How do you cover an oily patch of protein that is ringed with charge? That is the problem posed by this site on a transposase IS204/IS1001/IS1096/IS1165 DDE domain-containing protein from Lactobacillales. Phenylalanine, valine and isoleucine lie close to glutamates and aspartates, and a binder has to accommodate both kinds of chemistry.

Target sequence: MELSENVSQKHIALDNNISTQTVMRAAEGLFVYNKTNFHYLPQNIAFDDFKSGKFATSGMSMILIDSVNHRILDVMKDRGAGQLRAYFNQYSPAARAAVKTITVDLFTPYRAMIKDLFPNANIVADRFHVVTQAYRELNKVRISVMKQFGSDSKEYRQLKRFWKLLMKHENALDYMTSKNRINFKHAYLTDKEVIDRLLALSDELRDAYAFYQVIL

Starting design, a 66-residue minibinder with two helices: MKALKKKLRELIKLAREVKEEIREKESSSSSSSSTEEEIFKLRIIYLRLASQIFDVMEEMHEARKR

Backbone model:
Amino acid sequence: MELSENVSQKHIALDNNISTQTVMRAAEGLFVYNKTNFHYLPQNIAFDDFKSGKFATSGMSMILIDSVNHRILDVMKDRGAGQLRAYFNQYSPAARAAVKTITVDLFTPYRAMIKDLFPNANIVADRFHVVTQAYRELNKVRISVMKQFGSDSKEYRQLKRFWKLLMKHENALDYMTSKNRINFKHAYLTDKEVIDRLLALSDELRDAYAFYQVIL
Amino acid sequence: MKALKKKLRELIKLAREVKEEIREKESSSSSSSSTEEEIFKLRIIYLRLASQIFDVMEEMHEARKR
């Protein structure tokens, strides 16, 4: 299954120094001319949320996406439970019954509402949110281990310097090119060997890294 | 803290095994609705394991503060 549209939108925002809110604002502009067809929903949809600061009175917006072709179906400002239920009730029961999968955030508070409104749909957790949470957990552990060594230690500087390597899929690491690593007493180390050195600092870091690699 | 670390490692092992089973089913030539349903069920199990791992990691974070 390709969940790449949500990931691609985040990657585009990061690569071009553009916030997720800016990407969503541009998507809203693309839909401004179209009236929603409340008699149709595709079989596979996704709900993706983001904080849209100045556009939402509750501070949150939701985007409705066709999960197969990645087209934006609609954008909803001010998503509270009542507002979302009222929105989806505008679709005919036949349109809602036609939906087979609904991709949502793993921790969505709206699972019960979704089951009520979409009786034939299977709920699928969004891989992007799981990856993002695993990233945050690994980063929390890295910072905790840094604090255990103290800010004037070489281990602190090593963990601070090489955080990007920790966040790469192990298949993306360079296993062949040795570089002079000032932070490791000028030893000649590949990226993989740097990772091995970092993971040796803490079994908690090693476990968090292993989990992150499973999730990636 | 020992018990939490042991539980974390067991859950990670299970999550890895489920992910590999999903990969194996995705690589089979069959794209039947039965295979898709099996993959969906495995993904739900995988996500429940991930949620349990997040809970254990949070419990470990709280234990370190004490």

All structures and outcomes here are computed rather than measured, with each effect drawn from comparing predicted interfaces. Every step modifies the baseline, meaning the best design so far. Substitutions are always in the binder, and residues numbered above 66 always belong to the target.

## Step 1: Ser51Met

Q: Ser51, on helix 2, only grazes the target's Phe107. Is Ser51Met an upgrade over the baseline?

A: No, it's predicted to be a sideways move. Methionine does settle against Phe107, but this extra nonpolar contact seems to be worth little. Serine stays.

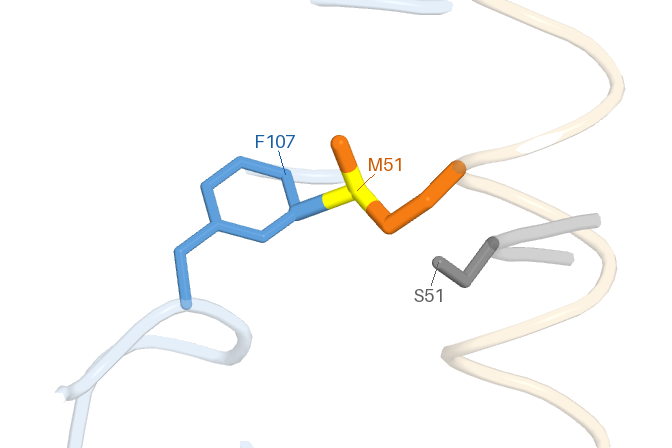
Ser51Met beside the target's Phe107, with the old side chain in gray, the new one in orange and the target in blue. Each close-up shows one of several predicted models, with close polar atoms joined by dashes; the text follows the consensus of the predictions, so the two can differ.

## Step 2: Glu37Tyr

Q: Consider Glu37Tyr, at a helix 2 position with no lasting target contact. Does it raise, lower or preserve binding?

A: It lowers predicted binding sharply, and the binder can no longer be placed reliably. The substitution trades a charge for a bulky ring, but the contacts don't explain the damage.

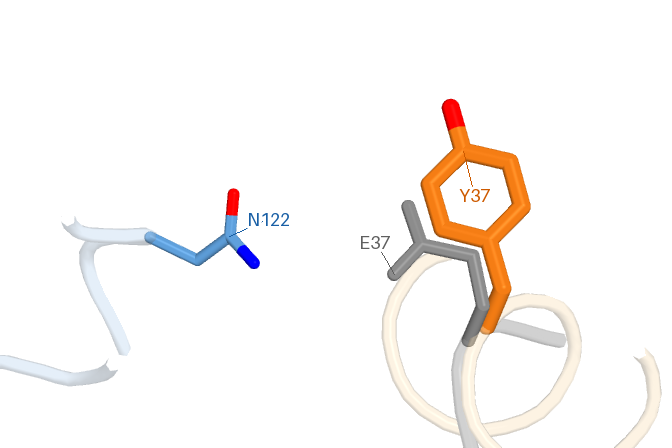
Glu37Tyr laid onto the earlier pose, near the target's Asn122.

## Step 3: Glu24Ala/Met57Tyr

Q: Glu24, on helix 1, has no consistent target partner, while Met57, on helix 2, rests against Glu137, Ala208 and Phe211. What's the verdict on Glu24Ala/Met57Tyr?

A: Favourable: predicted binding improves, and both substitutions enter the baseline. Tyr57 lies against Glu137 and Ala208 and hydrogen bonds to the Ala208 backbone, while Ala24 stays out of the interface. A ring with a polar tip plausibly suits this border between oily and charged surface, though the pairing prevents crediting tyrosine alone.

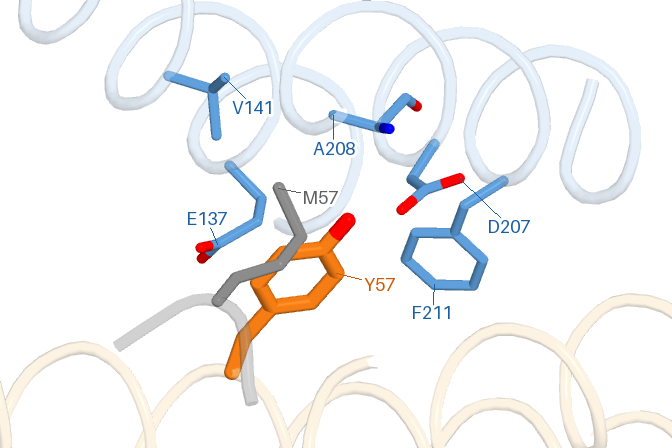
Met57Tyr among the target's Glu137, Val141, Asp207, Ala208 and Phe211.

## Step 4: Phe54Met/Tyr57Asp

Q: Phe54, on helix 2, covers the target's Val130, Gln133, Ala134 and Phe211, a turn away from Tyr57 and its bond to Ala208. Would Phe54Met/Tyr57Asp disrupt binding?

A: Yes, modelled binding is badly disrupted, with no convincing pose. Both rings are gone, and aspartate would put a negative charge near Glu137. Lost packing, repulsion or both could be responsible.

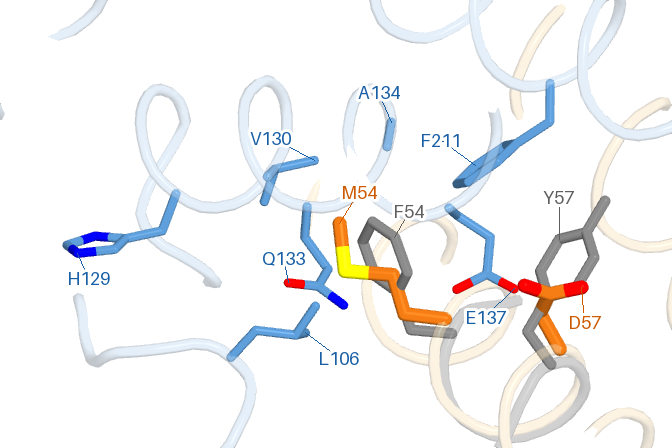
Phe54Met/Tyr57Asp laid onto the earlier pose, with target residues including Val130, Gln133, Glu137 and Phe211.

## Step 5: Lys5Leu/Tyr46Phe

Q: Lys5, on helix 1, forms a salt bridge with Glu204. Tyr46, on helix 2, touches Val214 and Ile215 and hydrogen bonds to the Val214 backbone. Is binding worse or better with Lys5Leu/Tyr46Phe?

A: Neither; the prediction is about the same, so the baseline stands. Leu5 lets go of the target, Phe46 keeps the packing without the hydrogen bond, and the binder's His61 meets Lys140. The lost polar links look dispensable, perhaps because water competes for such partners.

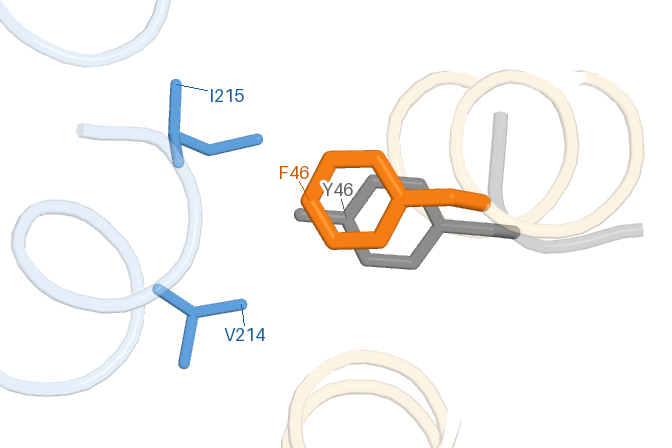
Tyr46Phe next to the target's Val214 and Ile215.

## Step 6: Leu47Met/Ser51Gln

Q: On helix 2 of this baseline, Leu47 leans on Val130 and Ser51 has no regular target contact. Is Leu47Met/Ser51Gln an upgrade?

A: No, it's a sideways move in predicted binding, and neither substitution is kept. Met47 reaches Val124 as well as Val130, while Gln51 brushes Leu106, Arg111 and Ala125. Holding these flexible side chains still may cost as much as their contacts return.

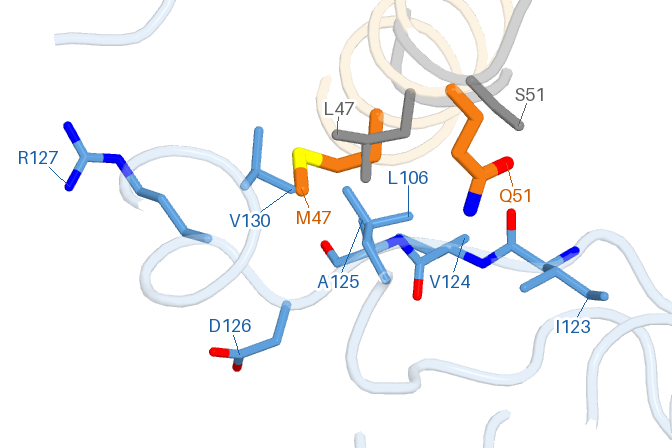
Leu47Met/Ser51Gln with target residues including Leu106, Val124, Ala125 and Val130.

## Step 7: Phe54Leu

Q: Consider Phe54Leu, which replaces the ring lying on Val130, Gln133, Ala134 and Phe211. Does it raise, lower or preserve binding?

A: It raises predicted binding and joins the baseline. Leu54 gives up Ala134 but holds the other partners, and the binder's Leu47 now meets Arg127. With only one substitution, the credit is clear. A smaller, branched hydrophobe probably fits this spot better and lets the helix seat more comfortably.

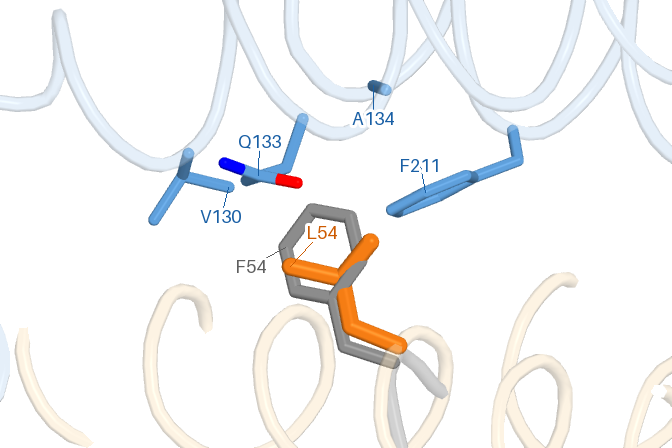
Phe54Leu by the target's Val130, Gln133, Ala134 and Phe211, with the old binder laid onto the new pose.

## Step 8: Ser27Ala

Q: Ser27, on helix 1, makes no persistent contact with the target. What's the verdict on Ser27Ala?

A: Neutral. Computed binding is essentially unchanged, and serine stays. Alanine generally favours helices, but it finds no target partner here either, which likely explains the indifference.

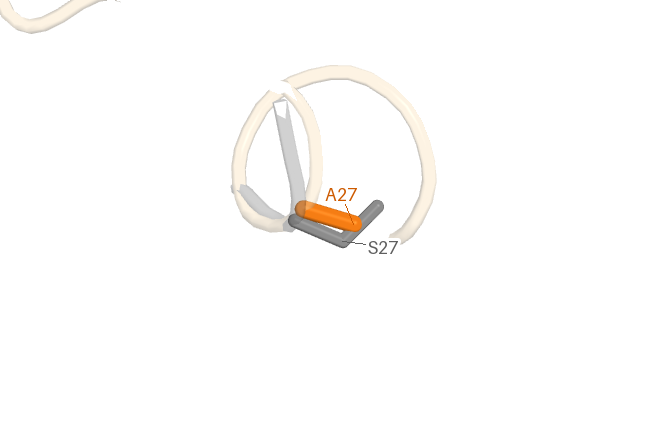
Ser27Ala, with the old binder laid onto the new pose and no target residue near enough to draw.

## Step 9: Phe40Tyr/Leu54Tyr

Q: Phe40, on helix 2, lies against Arg111, and Leu54 sits on Val130, Gln133 and Phe211. Would Phe40Tyr/Leu54Tyr disrupt binding?

A: Yes, the predicted loss is large. Tyr40 comes away from the target, while Tyr54 hydrogen bonds to the Val130 backbone and touches Gln133, Ala134 and Phe211. The binder shifts: its Arg9 gains a salt bridge with Asp203, but Lys19 loses the Gln213 backbone and Leu47 loses Arg127. Bulk at 54 may force this move, although Tyr40 could share the blame.

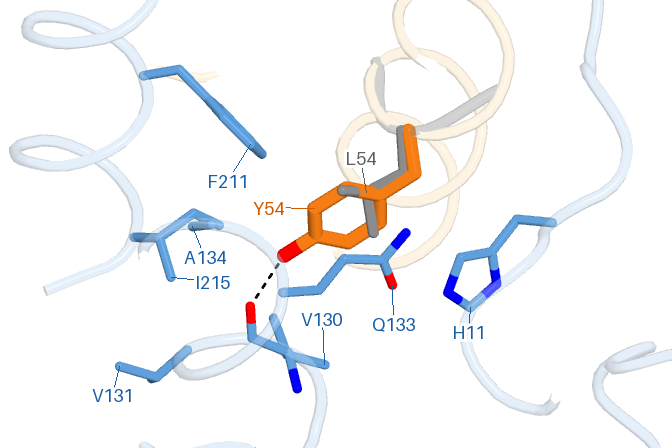
Leu54Tyr near the target's Val130, Gln133, Ala134 and Phe211, with the old binder laid onto the new pose.

## Step 10: Ala50Val

Q: Ala50, on helix 2, tucks its methyl group against Phe211 and Ile215. Is binding worse or better with Ala50Val?

A: Much worse, the model predicts. Val50 adds Val130 to its partners and Tyr57 reaches Phe211, but the pose moves. The binder's Lys19, Tyr46 and Leu47 lose Gln213, Ile215 and Leu106, respectively. Valine probably acts as a wedge where the helix runs close to the target, gaining contact locally at the expense of the wider fit.

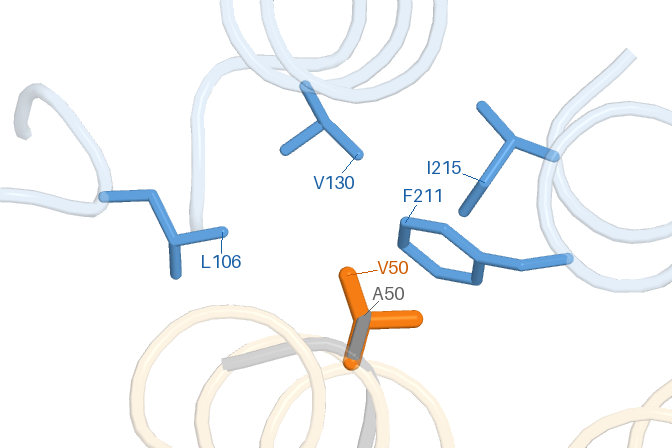
Ala50Val among the target's Leu106, Val130, Phe211 and Ile215, with the old binder laid onto the new pose.

## Step 11: Lys19Arg/Arg64Lys

Q: Lys19, on helix 1, hydrogen bonds to the backbone of Gln213 and Val214. Arg64, on helix 2, forms a salt bridge with Glu204. Is Lys19Arg/Arg64Lys an upgrade?

A: No, it's modelled as a sideways move and isn't carried forward. Arg19 reproduces the backbone bonds, while Lys64 only skims Glu204. Either basic donor seems to serve at 19, and the bridge from 64 may contribute little.

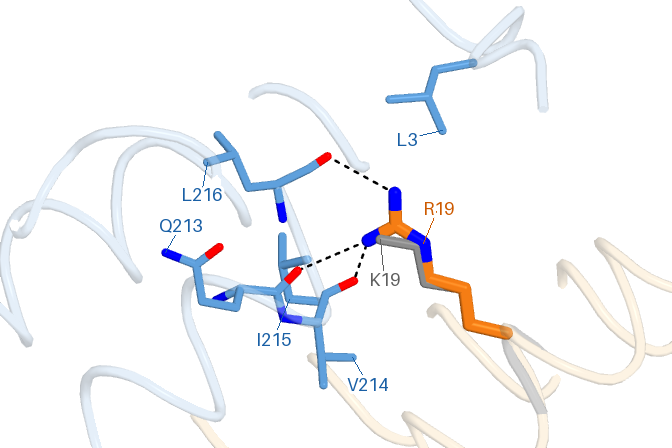
Lys19Arg beside the target's Leu3, Gln213, Val214, Ile215 and Leu216.

## Step 12: Leu54Tyr/Tyr57Trp

Q: Leu54 contacts Val130, Gln133 and Phe211, and Tyr57 contacts Glu137 and Ala208. Consider Leu54Tyr/Tyr57Trp: does it raise, lower or preserve binding?

A: It lowers expected binding steeply, leaving no dependable pose. Both side chains grow, and the hydroxyl at 57 disappears. Crowding is a reasonable guess, especially as Tyr54 also features in step 9, but neither step tests it alone.

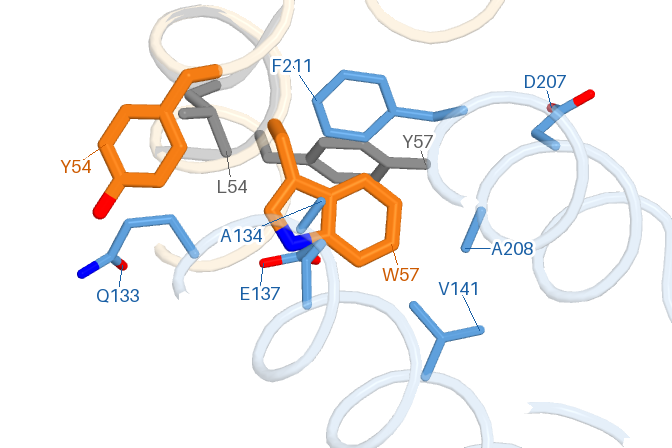
Leu54Tyr/Tyr57Trp laid onto the earlier pose, with target residues including Gln133, Glu137, Ala208 and Phe211.

## Step 13: Ser51Trp/Ile53Phe

Q: On helix 2, Ser51 now rests against Phe107, and Ile53 against Phe211. What's the verdict on Ser51Trp/Ile53Phe?

A: Strongly unfavourable, with far weaker predicted binding and no trustworthy placement of the binder. Position 51 accepts methionine and glutamine in earlier steps, so extra length alone is an unlikely cause. A rigid ring at either position may be too much to accommodate.

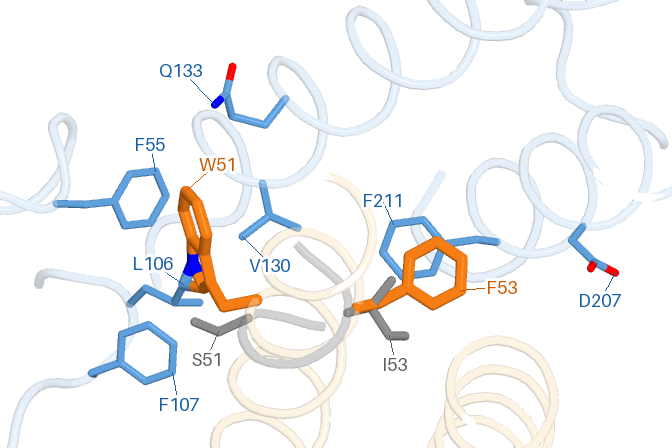
Ser51Trp/Ile53Phe with target residues including Leu106, Phe107, Val130 and Phe211.

## Step 14: Arg16Ala

Q: Arg16, on helix 1, lies across the target's Val214. Would Arg16Ala disrupt binding?

A: No, binding looks undisturbed in the prediction. Alanine scarcely reaches Val214, suggesting that this contact carries little weight. With nothing gained, arginine stays.

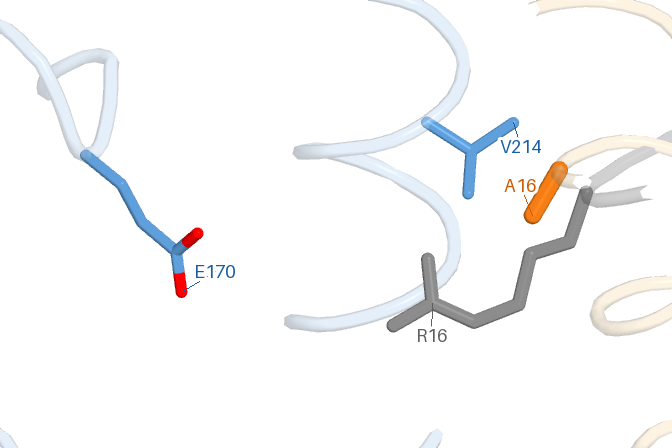
Arg16Ala near the target's Glu170 and Val214.

## Step 15: Phe40Trp/Leu47Phe

Q: Phe40 touches Arg111, and Leu47 touches Leu106 and Arg127. Is binding worse or better with Phe40Trp/Leu47Phe?

A: Neither; computed binding hardly moves, and the baseline holds. Trp40 spreads over Leu106, Arg111, Ile123 and Ala125, and Phe47 over Leu106, Phe107 and Val130. The binder's Glu37 also gains salt bridges with Arg111 and Lys115, and Ile44 meets Phe107. The contacts don't explain why so much added interface brings no benefit.

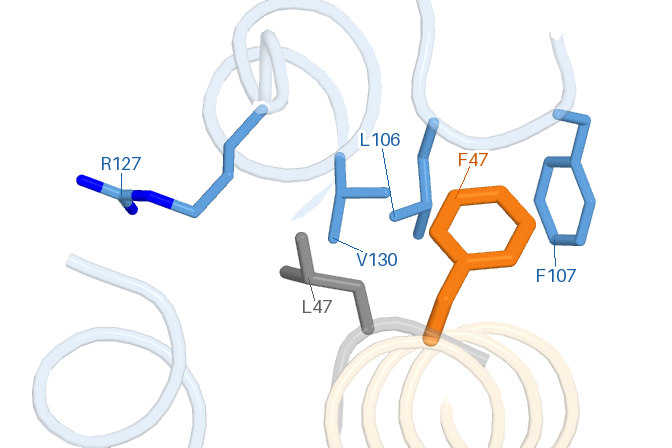
Leu47Phe among the target's Leu106, Phe107, Arg127 and Val130.

## Step 16: Leu47Met/Arg48Gln

Q: Leu47 sits against Leu106 and Arg127, and its neighbour Arg48 against Phe107. Is Leu47Met/Arg48Gln an upgrade?

A: No, the model calls it a sideways move, so neither is kept. Met47 contacts Arg127 and Val130, while Gln48 loses touch with the target. Position 47 again appears content with a different hydrophobe, and contact with Phe107 again seems to matter little.

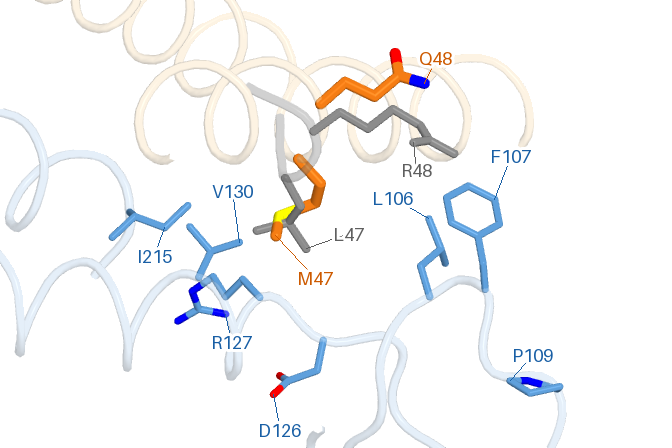
Leu47Met/Arg48Gln with target residues including Leu106, Phe107, Arg127 and Val130.

## Step 17: Phe40Lys/Tyr46Leu

Q: Phe40 leans on Arg111, while Tyr46 covers Val214 and Ile215 and bonds to the Val214 backbone. Consider Phe40Lys/Tyr46Leu. Does it raise, lower or preserve binding?

A: It raises predicted binding, and both substitutions are kept. The pose shifts, Lys40 has no stable target partner, Leu46 retains only Ile215, and Leu47 leaves Leu106. These losses don't account for the gain. Leucine may allow a better seating, and lysine suits a position facing water, but their contributions can't be separated.

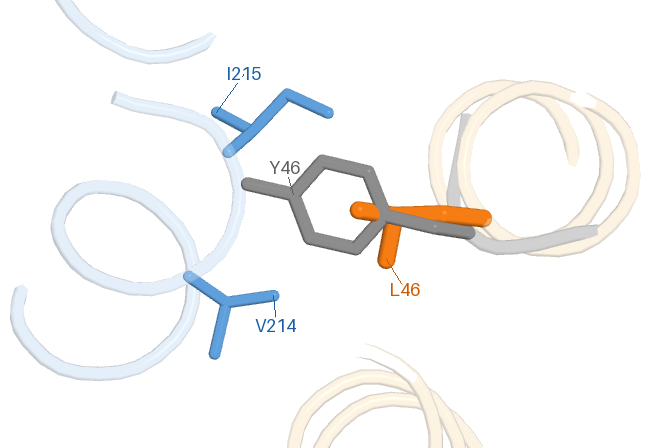
Tyr46Leu beside the target's Val214 and Ile215, with the old binder laid onto the new pose.

## The resulting design

The best design is the one from step 17. It carries Glu24Ala/Phe40Lys/Tyr46Leu/Phe54Leu/Met57Tyr, has a confidently modelled interface, and is predicted to bind far better than the starting design.

Final sequence: MKALKKKLRELIKLAREVKEEIRAKESSSSSSSSTEEEIKKLRIILLRLASQILDVYEEMHEARKR

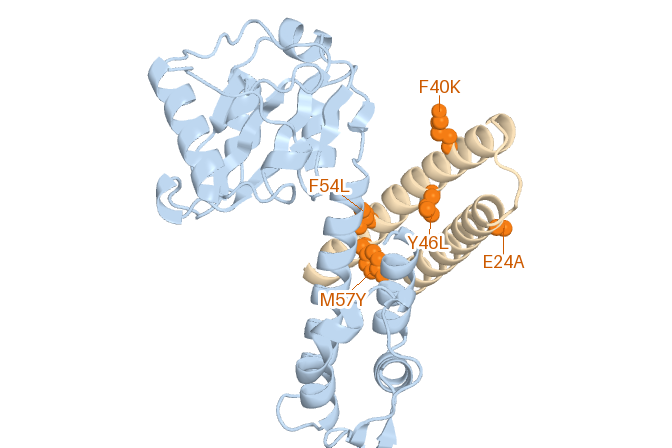
The final complex, with the target in pale blue, the binder in pale orange and side chains that differ from the start as orange spheres.

## What this target wants

The predictions favour a compact nonpolar face on the binder's helix 2, where Leu46, Ala50, Ile53 and Leu54 cover the target's Val130, Phe211 and Ile215. The firmest evidence concerns size: alanine does far better than valine at 50, and leucine better than phenylalanine at 54. At 57 the favoured designs carry tyrosine, which packs beside Glu137 and bonds to the Ala208 backbone.

Around that core, the binder's Lys5, Arg9, Arg23 and Arg64 meet the acidic rim of Glu170, Glu204 and Asp207, although the salt bridges from 5 and 64 each appear expendable. Position 19 takes lysine or arginine to bond with the target's backbone, and 47 accepts leucine, methionine or phenylalanine. Neither 40 nor 46 needs a ring.

The predictions argue against valine at 50 and tyrosine at 37. From paired substitutions only, they also caution against tyrosine at 54, aspartate or tryptophan at 57, and large rings at 51 and 53. Overall, they favour a close fit in the core over added bulk or extra contacts at the edges.